The target was a NIPSNAP domain-containing protein from Micrococcales: MIVEMTRFRVRPGAEERAAEWMNFLRSNPEAFRETLEPEQMYVETIFSEVLDSVMYLYWYSVQGEGRRSVLESEHWLDAKHLEFWRECIDPEFPPQELTPQVHMAPERVEAAMRPRG

The starting binder was a nanobody, numbered here sequentially along its chain: QVQLVESGGGLVQAGGSLRLSCAASGFTETIYYMAWFRRAPGKEREFVAAITWGNGRTFYTDSVKGRFTISRDHAKNTVSLQMNSLRPEDTAVYYCAASLSPFRRFSESFFDYWGQGTRVTVSA

Backbone model:
Amino acid sequence: MIVEMTRFRVRPGAEERAAEWMNFLRSNPEAFRETLEPEQMYVETIFSEVLDSVMYLYWYSVQGEGRRSVLESEHWLDAKHLEFWRECIDPEFPPQELTPQVHMAPERVEAAMRPRG
Amino acid sequence: QVQLVESGGGLVQAGGSLRLSCAASGFTETIYYMAWFRRAPGKEREFVAAITWGNGRTFYTDSVKGRFTISRDHAKNTVSLQMNSLRPEDTAVYYCAASLSPFRRFSESFFDYWGQGTRVTVSA
Repeated sequence: MIVEMTRFRVRPGAEERAAEWMNFLRSNPEAFRETLEPEQMYVETIFSEVLDSVMYLYWYSVQGEGRRSVLESEHWLDAKHLEFWRECIDPEFPPQELTPQVHMAPERVEAAMRPRG
Repeated sequence: QVQLVESGGGLVQAGGSLRLSCAASGFTETIYYMAWFRRAPGKEREFVAAITWGNGRTFYTDSVKGRFTISRDHAKNTVSLQMNSLRPEDTAVYYCAASLSPFRRFSESFFDYWGQGTRVTVSA
């Protein structure tokens, strides 16, 4: 099981577009869920903050280790997701990967986060 | 001027090995993935392997798993593909590609920069 959190910087002036992006994801939950299963993405949560007048987005995820298999076909939501990414995320700010220290869930929840079959 | 330049292609017998290399230059943007794609005669370009530039995590299409190894060298700004146990169906033009986004979608549209390709021919 892989637990990750990465911070990305939003381009100055793209804050409203980033809010539209988050609303788009919230408004398309079934499509969003369809993209998670092929990736073995058990949890995906996006956090935002404004720190010193700069907006950041944080991607938190819990993934299966079989994620080395690839998703080679496109889903329409992924194409739109990429469009927002290119508009909103500052490509010259290196992604900041946080180091997991402790991750814990009840045994019954962890059992649900295993490869099927 | 962003450039990706592949090298190392050639003719090899089935069961043999080749090592492809890709030199990246001119980037002011943060590269998230480097990848290899290939186009076999008469077919669409398909994903082969990718590596996360920062942490070195690797991804492979099923048909090359266990035979191909992608690696990167930060000092030389290069990505390499070691191809072992080559088969005639591996015959293709191999392309280096770079993505600036972290989406684990290894289709062509998710890659922002492309090399010109290097030809690999595997004879029976």

The site included a helical face (H81, L82, W85, R86), acidic residues (E4, E39, E72, E74, D78), a hydrophobic pair (V70, L71) and a proline-rich loop (P91 to P95). The nanobody's CDR3 made most of the contacts, while CDR1 lay against that loop. All structures and binding effects here were predicted by computation, with nothing measured in an experiment.

Step 1 was S101N/D112T in CDR3. S101 rested on target W85, and D112 formed a salt bridge with target R86. The prediction was that the pair weakened binding. N101 added contact with target L82, but T112 only grazed R86, and binder F106 lost its backbone hydrogen bond to target L71. Losing the charge pair was a likely cost.

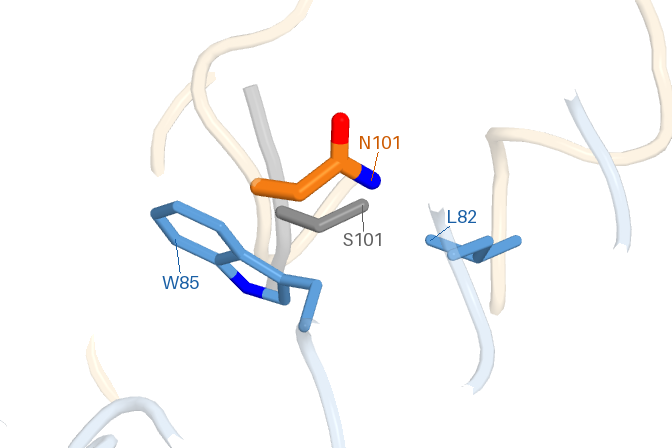
S101N beside target L82 and W85, with the old side chain gray, the new one orange and target residues blue. In every panel, a dashed line is a polar contact in that particular model; the text follows the consensus of the predictions, so the two can differ.

Step 2 tried L100W/R105Q in CDR3. L100 brushed target W85, while R105 bridged to target E39 and D78. The change appeared inconsequential for predicted binding and was not kept. W100 spread over target W85, R86, I89 and P91, and Q105 hydrogen-bonded to the target's S73 backbone. These gains may have offset the lost salt bridges and a looser CDR1.

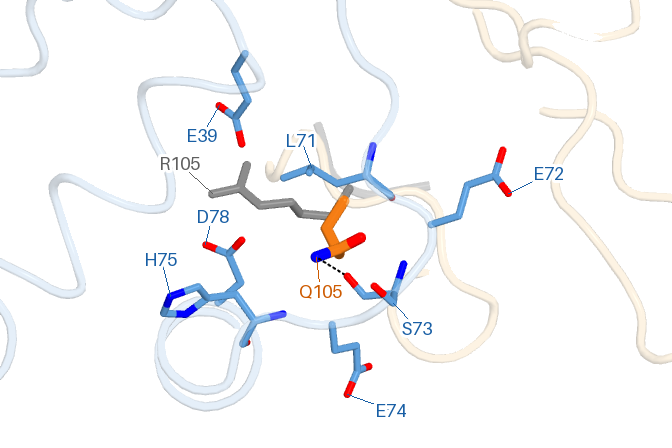
R105Q near target E39, L71, S73 and D78.

Step 3 was R57K/F103Y. R57 in CDR2 paired with target E4, and F103 in CDR3 sat against target H81, L82 and W85. The computed call: worse. Y103 kept that packing and added a hydrogen bond to H81, but K57 lost the bridge and lay near the target's positive R68. That trade of attraction for repulsion was the more visible liability.

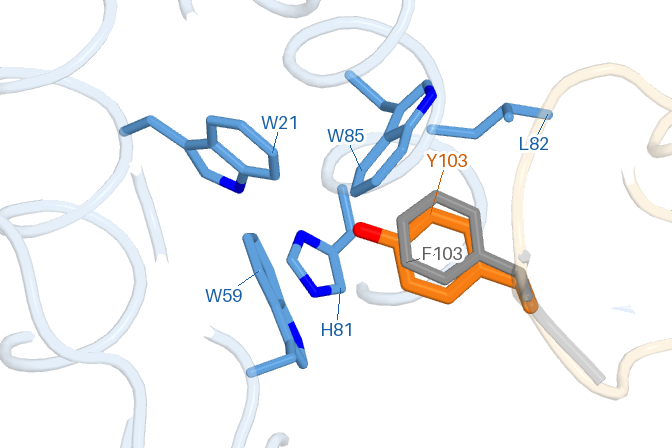
F103Y among target H81, L82 and W85.

Step 4 combined T28N/F103W/F110R. T28 in CDR1 skimmed target E92, F103 lay on the helical face, and F110 in CDR3 covered target E74, D78 and L82. Under this variant, the modelled interaction was strongly disfavoured. No reliable binding arrangement emerged, so crowding by the larger tryptophan was only a guess.

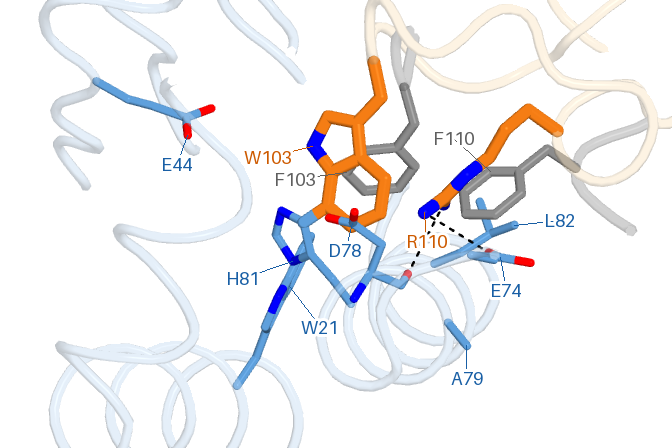
F110R and F103W with target E74, D78, H81 and L82.

Step 5 was F106Y/D112W in CDR3. F106 touched target V70 and bonded to the L71 backbone, while D112 paired with target R86. The mutations were predicted to weaken binding greatly. The nanobody could not be placed with confidence, though tryptophan clearly had no charge to offer R86.

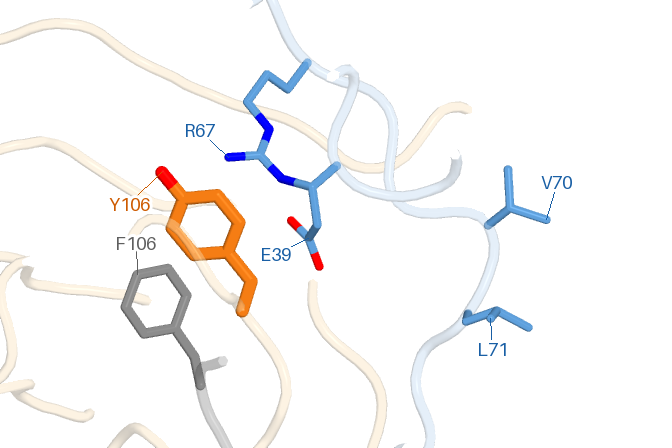
F106Y with target V70 and L71.

Step 6 tried R57G/F59R/F106M. R57 bridged to target E4, its CDR2 neighbour F59 grazed target R68 and V70, and F106 held target V70 and L71. The trio appeared highly detrimental to computed binding. R59 gained a bridge to target E39 while binder R105 lost its own. G57 had no stable partner, M106 hardly reached L71, and framework F47 and T61 let go of target E72. The new bridge apparently just replaced an existing one amid wider losses.

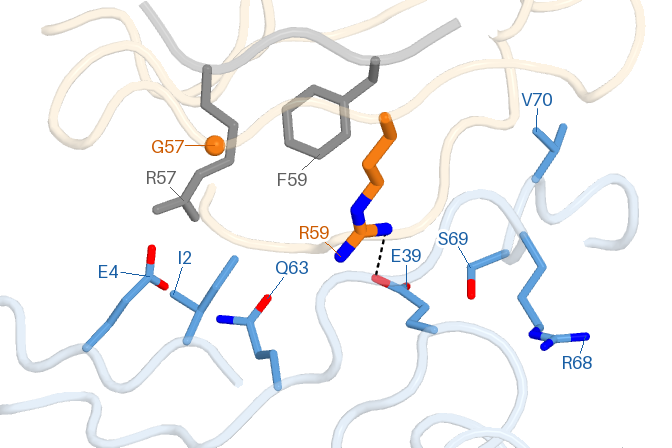
R57G and F59R near target E4, E39, R68 and V70.

Step 7 was L100I/S101G. Both old residues faced target W85, S101 more closely. The predicted verdict: worse. The nanobody shifted, with I100 meeting target P91, G101 scarcely touching W85, and CDR1 losing its backbone-to-backbone bond with P91. Glycine may have removed useful packing and loosened the loop.

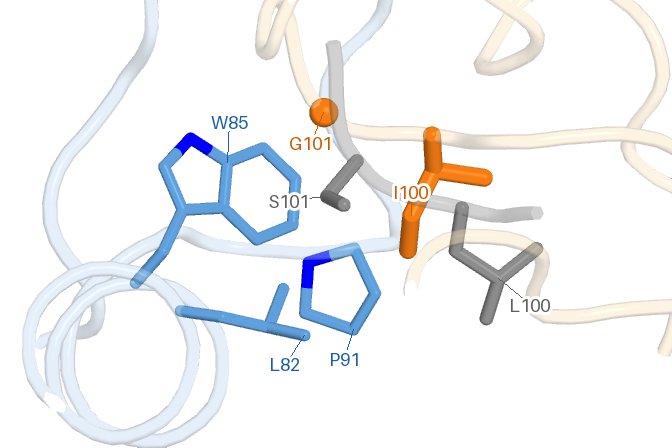
L100I and S101G near target L82, W85 and P91.

Step 8 made R57N/L100M, replacing the partner of target E4 and a light contact with target W85. With this variant, the predicted interaction was disfavoured. M100 remained as marginal as the leucine, while N57 found no lasting contact. Since little else changed, this pointed to the value of arginine's reach and charge.

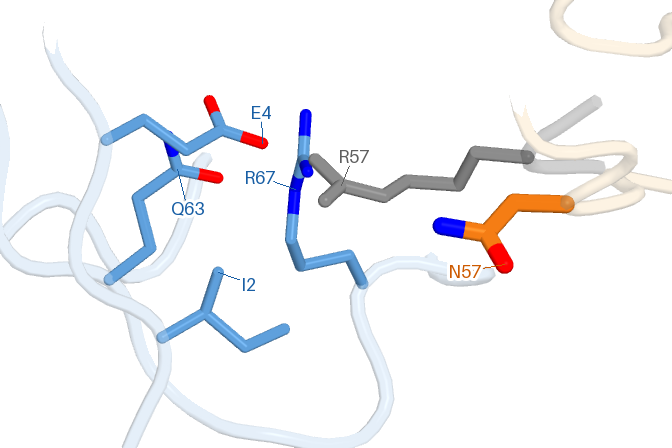
R57N near target I2, E4 and Q63.

Step 9 was E29I/R104N/F110E. E29 in CDR1 leaned on target P91, R104 in CDR3 hydrogen-bonded to target Q63, and F110 covered target E74, D78 and L82. The expectation from modelling was much weaker binding. I29 kept P91, but N104 lost Q63, E110 retained only L82, and the framework released target E72. A carboxylate probably suited the acidic surroundings of position 110 poorly.

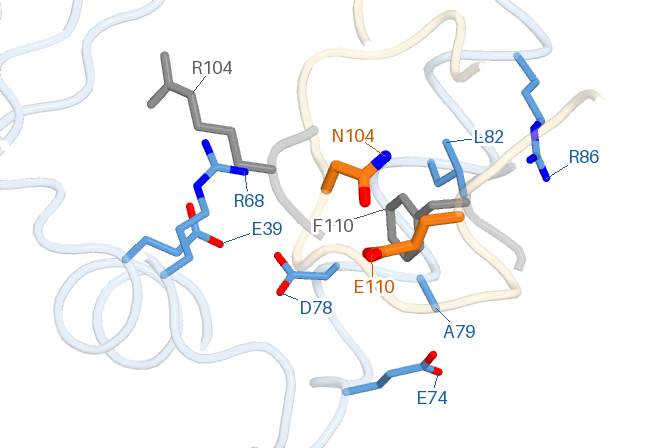
F110E and R104N with target R68, E74, D78 and L82.

Step 10 tried R105N/F106S. R105 paired with target E39 and D78, and F106 lay along target V70 and L71. The pair looked detrimental to modelled binding. N105 bonded only to the target's S73 backbone, S106 made little contact, and framework F47 came off target V70 and E72. Unlike in step 2, there was no added packing that might have compensated for the missing arginine.

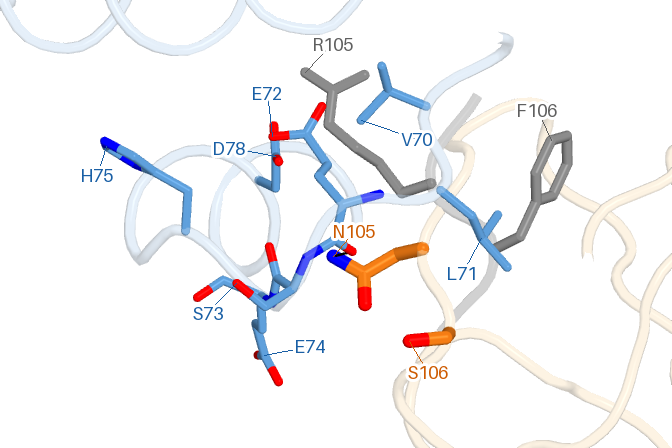
R105N and F106S near target V70, L71, S73 and D78.

Step 11 was F103L/D112F, changing the ring on target H81, L82 and W85 and the acid paired with target R86. The computed call: far worse. There was no dependable structure to interpret, but loss of D112 had again accompanied a decline.

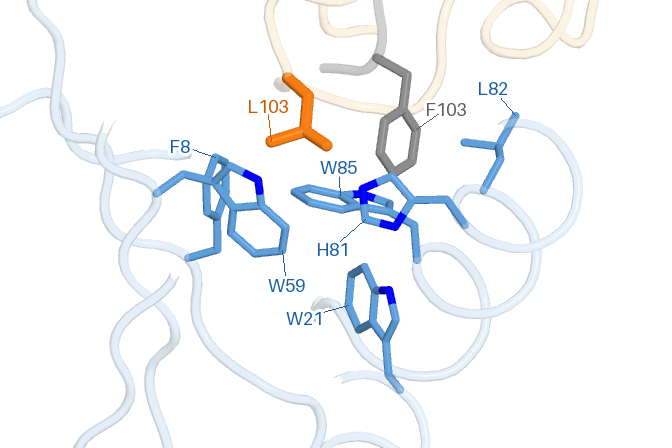
F103L with target H81, L82 and W85.

Step 12 combined S101D/S107T/D112G in CDR3. S101 touched target W85, S107 hydrogen-bonded to target E74, and D112 bridged to target R86. Under these mutations, the computed interaction was heavily disfavoured. Again the placement was too uncertain to read contacts from. D112 was the recurring suspect, although it had not been changed alone.

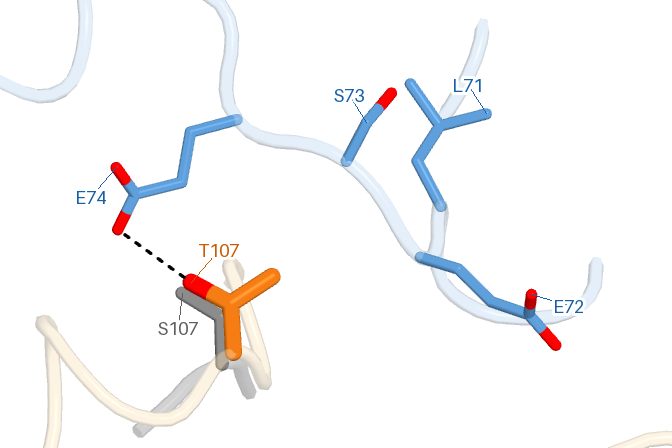
S107T with target L71, E72, S73 and E74.

Step 13 was S109G/F110R in CDR3. S109 hydrogen-bonded to target E74 and, through its backbone, R86, while F110 lay over target E74, D78 and L82. The prediction was weaker binding. G109 kept only the backbone bond, and R110 formed salt bridges with both acids. Such bridges must repay the cost of shedding water, and here they may not have made up for the ring and the serine hydroxyl.

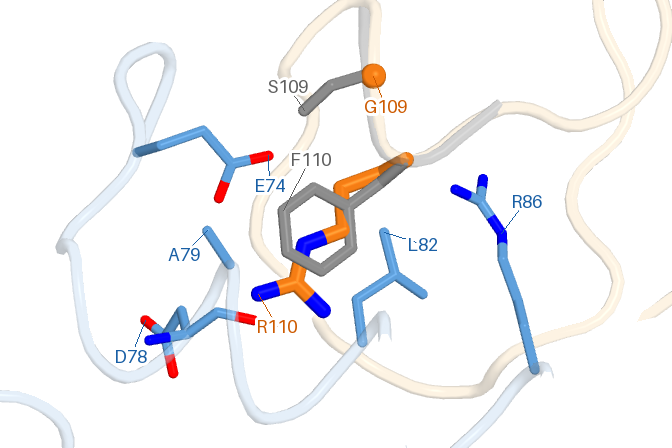
F110R and S109G near target E74, D78, L82 and R86.

Step 14 tried T30G/N55S. T30 in CDR1 bonded to the backbone of target P91 and rested on P94 and P95, while N55 in CDR2 grazed target E97. The pair appeared beneficial to predicted binding and became the current lead. G30 touched the prolines only lightly and S55 stayed peripheral, but binder F27 settled onto target E92 and P94, and binder E29 moved to P94. Glycine plausibly let CDR1 reseat, even as framework F47 lost contact.

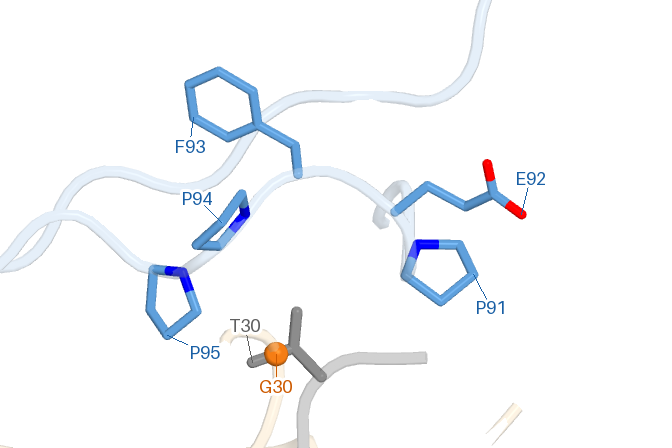
T30G beside the target loop from P91 to P95.

Step 15 added F103Y/F106I to that lead. F103 sat on target H81, L82 and W85, whereas F106 now only brushed target L71. The modelled verdict: worse. Y103 hydrogen-bonded to target D78 but left L82 and W85, I106 met target V70, and binder R104 exchanged its bonds to target E39 and Q63 for other contacts. The hydroxyl may have drawn the ring off its hydrophobic seat, although it had not done so in step 3.

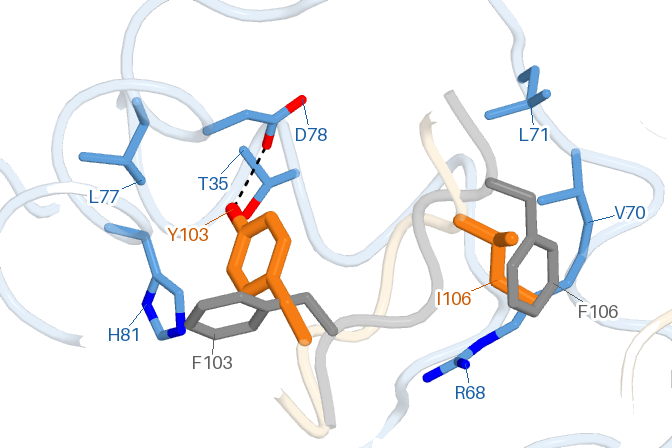
F103Y and F106I near target V70, L71, D78 and H81.

Step 16 was P102I/F103L/S107V in CDR3. P102 touched target F8 and W85, F103 occupied the helical face, and S107 bonded to target E74. Under this variant, the predicted interaction was favoured, making it the current lead. I102 reached target W59 as well, V107 lay against target E72 and S73, and the framework regained E72, while L103 lost W85. Fuller packing against the target's aromatic residues probably helped, though the credit could not be divided.

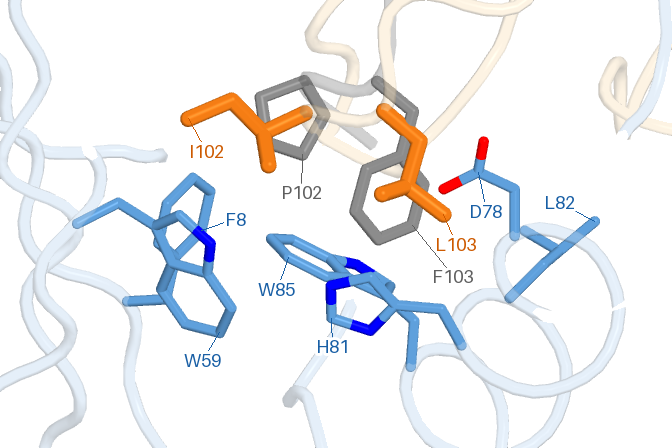
F103L and P102I among target F8, W59, H81, L82 and W85.

Step 17 tried T52I/L103F. T52 in CDR2 had no consistent target contact, and L103 touched target H81 and L82. The pair was predicted to strengthen binding and was carried forward. The restored ring recovered target W85, binder L100 gained target P91, and I52 merely skimmed target E4 and E97. Phenylalanine seemed the likelier contributor, suggesting that step 16 had improved despite its leucine.

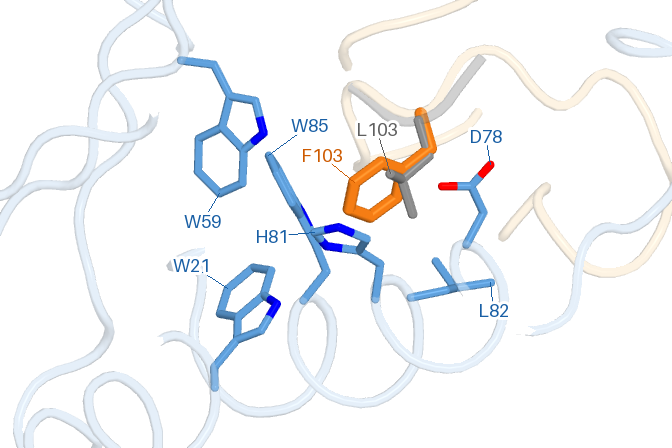
L103F against target H81, L82 and W85.

Step 18 was I31L/I102P. I31 in CDR1 grazed target P95, and I102 nestled against target F8, W59 and W85. The change appeared detrimental to computed binding. L31 stayed marginal, P102 lost W59, and binder R57 and R104 ended up near the like-charged target R68. This supported a role for isoleucine's extra reach at 102.

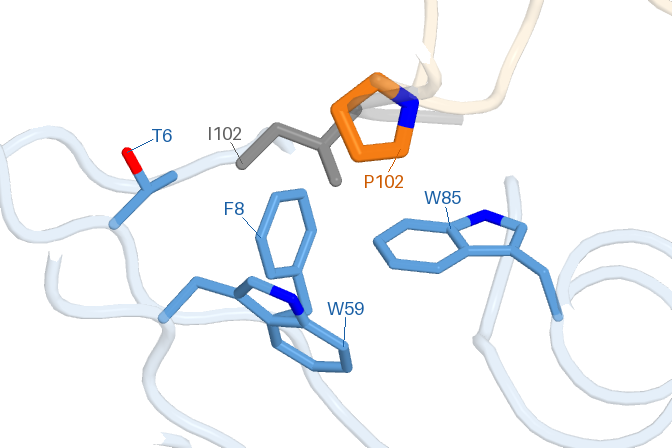
I102P near target F8, W59 and W85.

The best design came from step 17. It carried T30G/T52I/N55S/P102I/S107V and was predicted to bind far better than the start, with a confidently modelled interface: QVQLVESGGGLVQAGGSLRLSCAASGFTEGIYYMAWFRRAPGKEREFVAAIIWGSGRTFYTDSVKGRFTISRDHAKNTVSLQMNSLRPEDTAVYYCAASLSIFRRFVESFFDYWGQGTRVTVSA

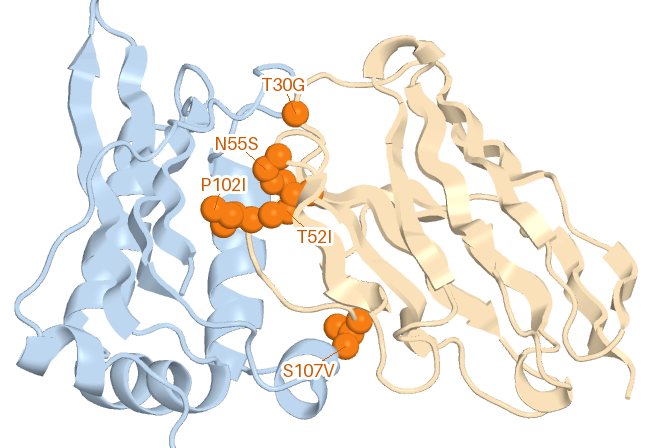
The final complex, with the target pale blue, the binder pale orange and side chains that differ from the start as orange spheres.

For this target, the predictions favoured a hydrophobic CDR3 centre ringed by matched charges. That meant isoleucine at 102 against target F8, W59 and W85, phenylalanine at 103 on target H81, L82 and W85, and phenylalanines at 106 and 110 on target L71 and L82 respectively. Valine fitted at 107, as did glycine at 30 beside the target's proline loop. Around these, the preferred designs kept binder R57 with target E4, R104 with target Q63, R105 with target E39 and D78, and D112 with target R86.

The predictions argued against giving up those charge pairs without compensation, replacing F106, putting tyrosine at 103 or either charge at 110, and bringing more positive charge near target R68. Because every step changed several residues, these preferences remained inferences, but a new hydrogen bond or salt bridge was repeatedly not enough when existing contacts were lost along with it.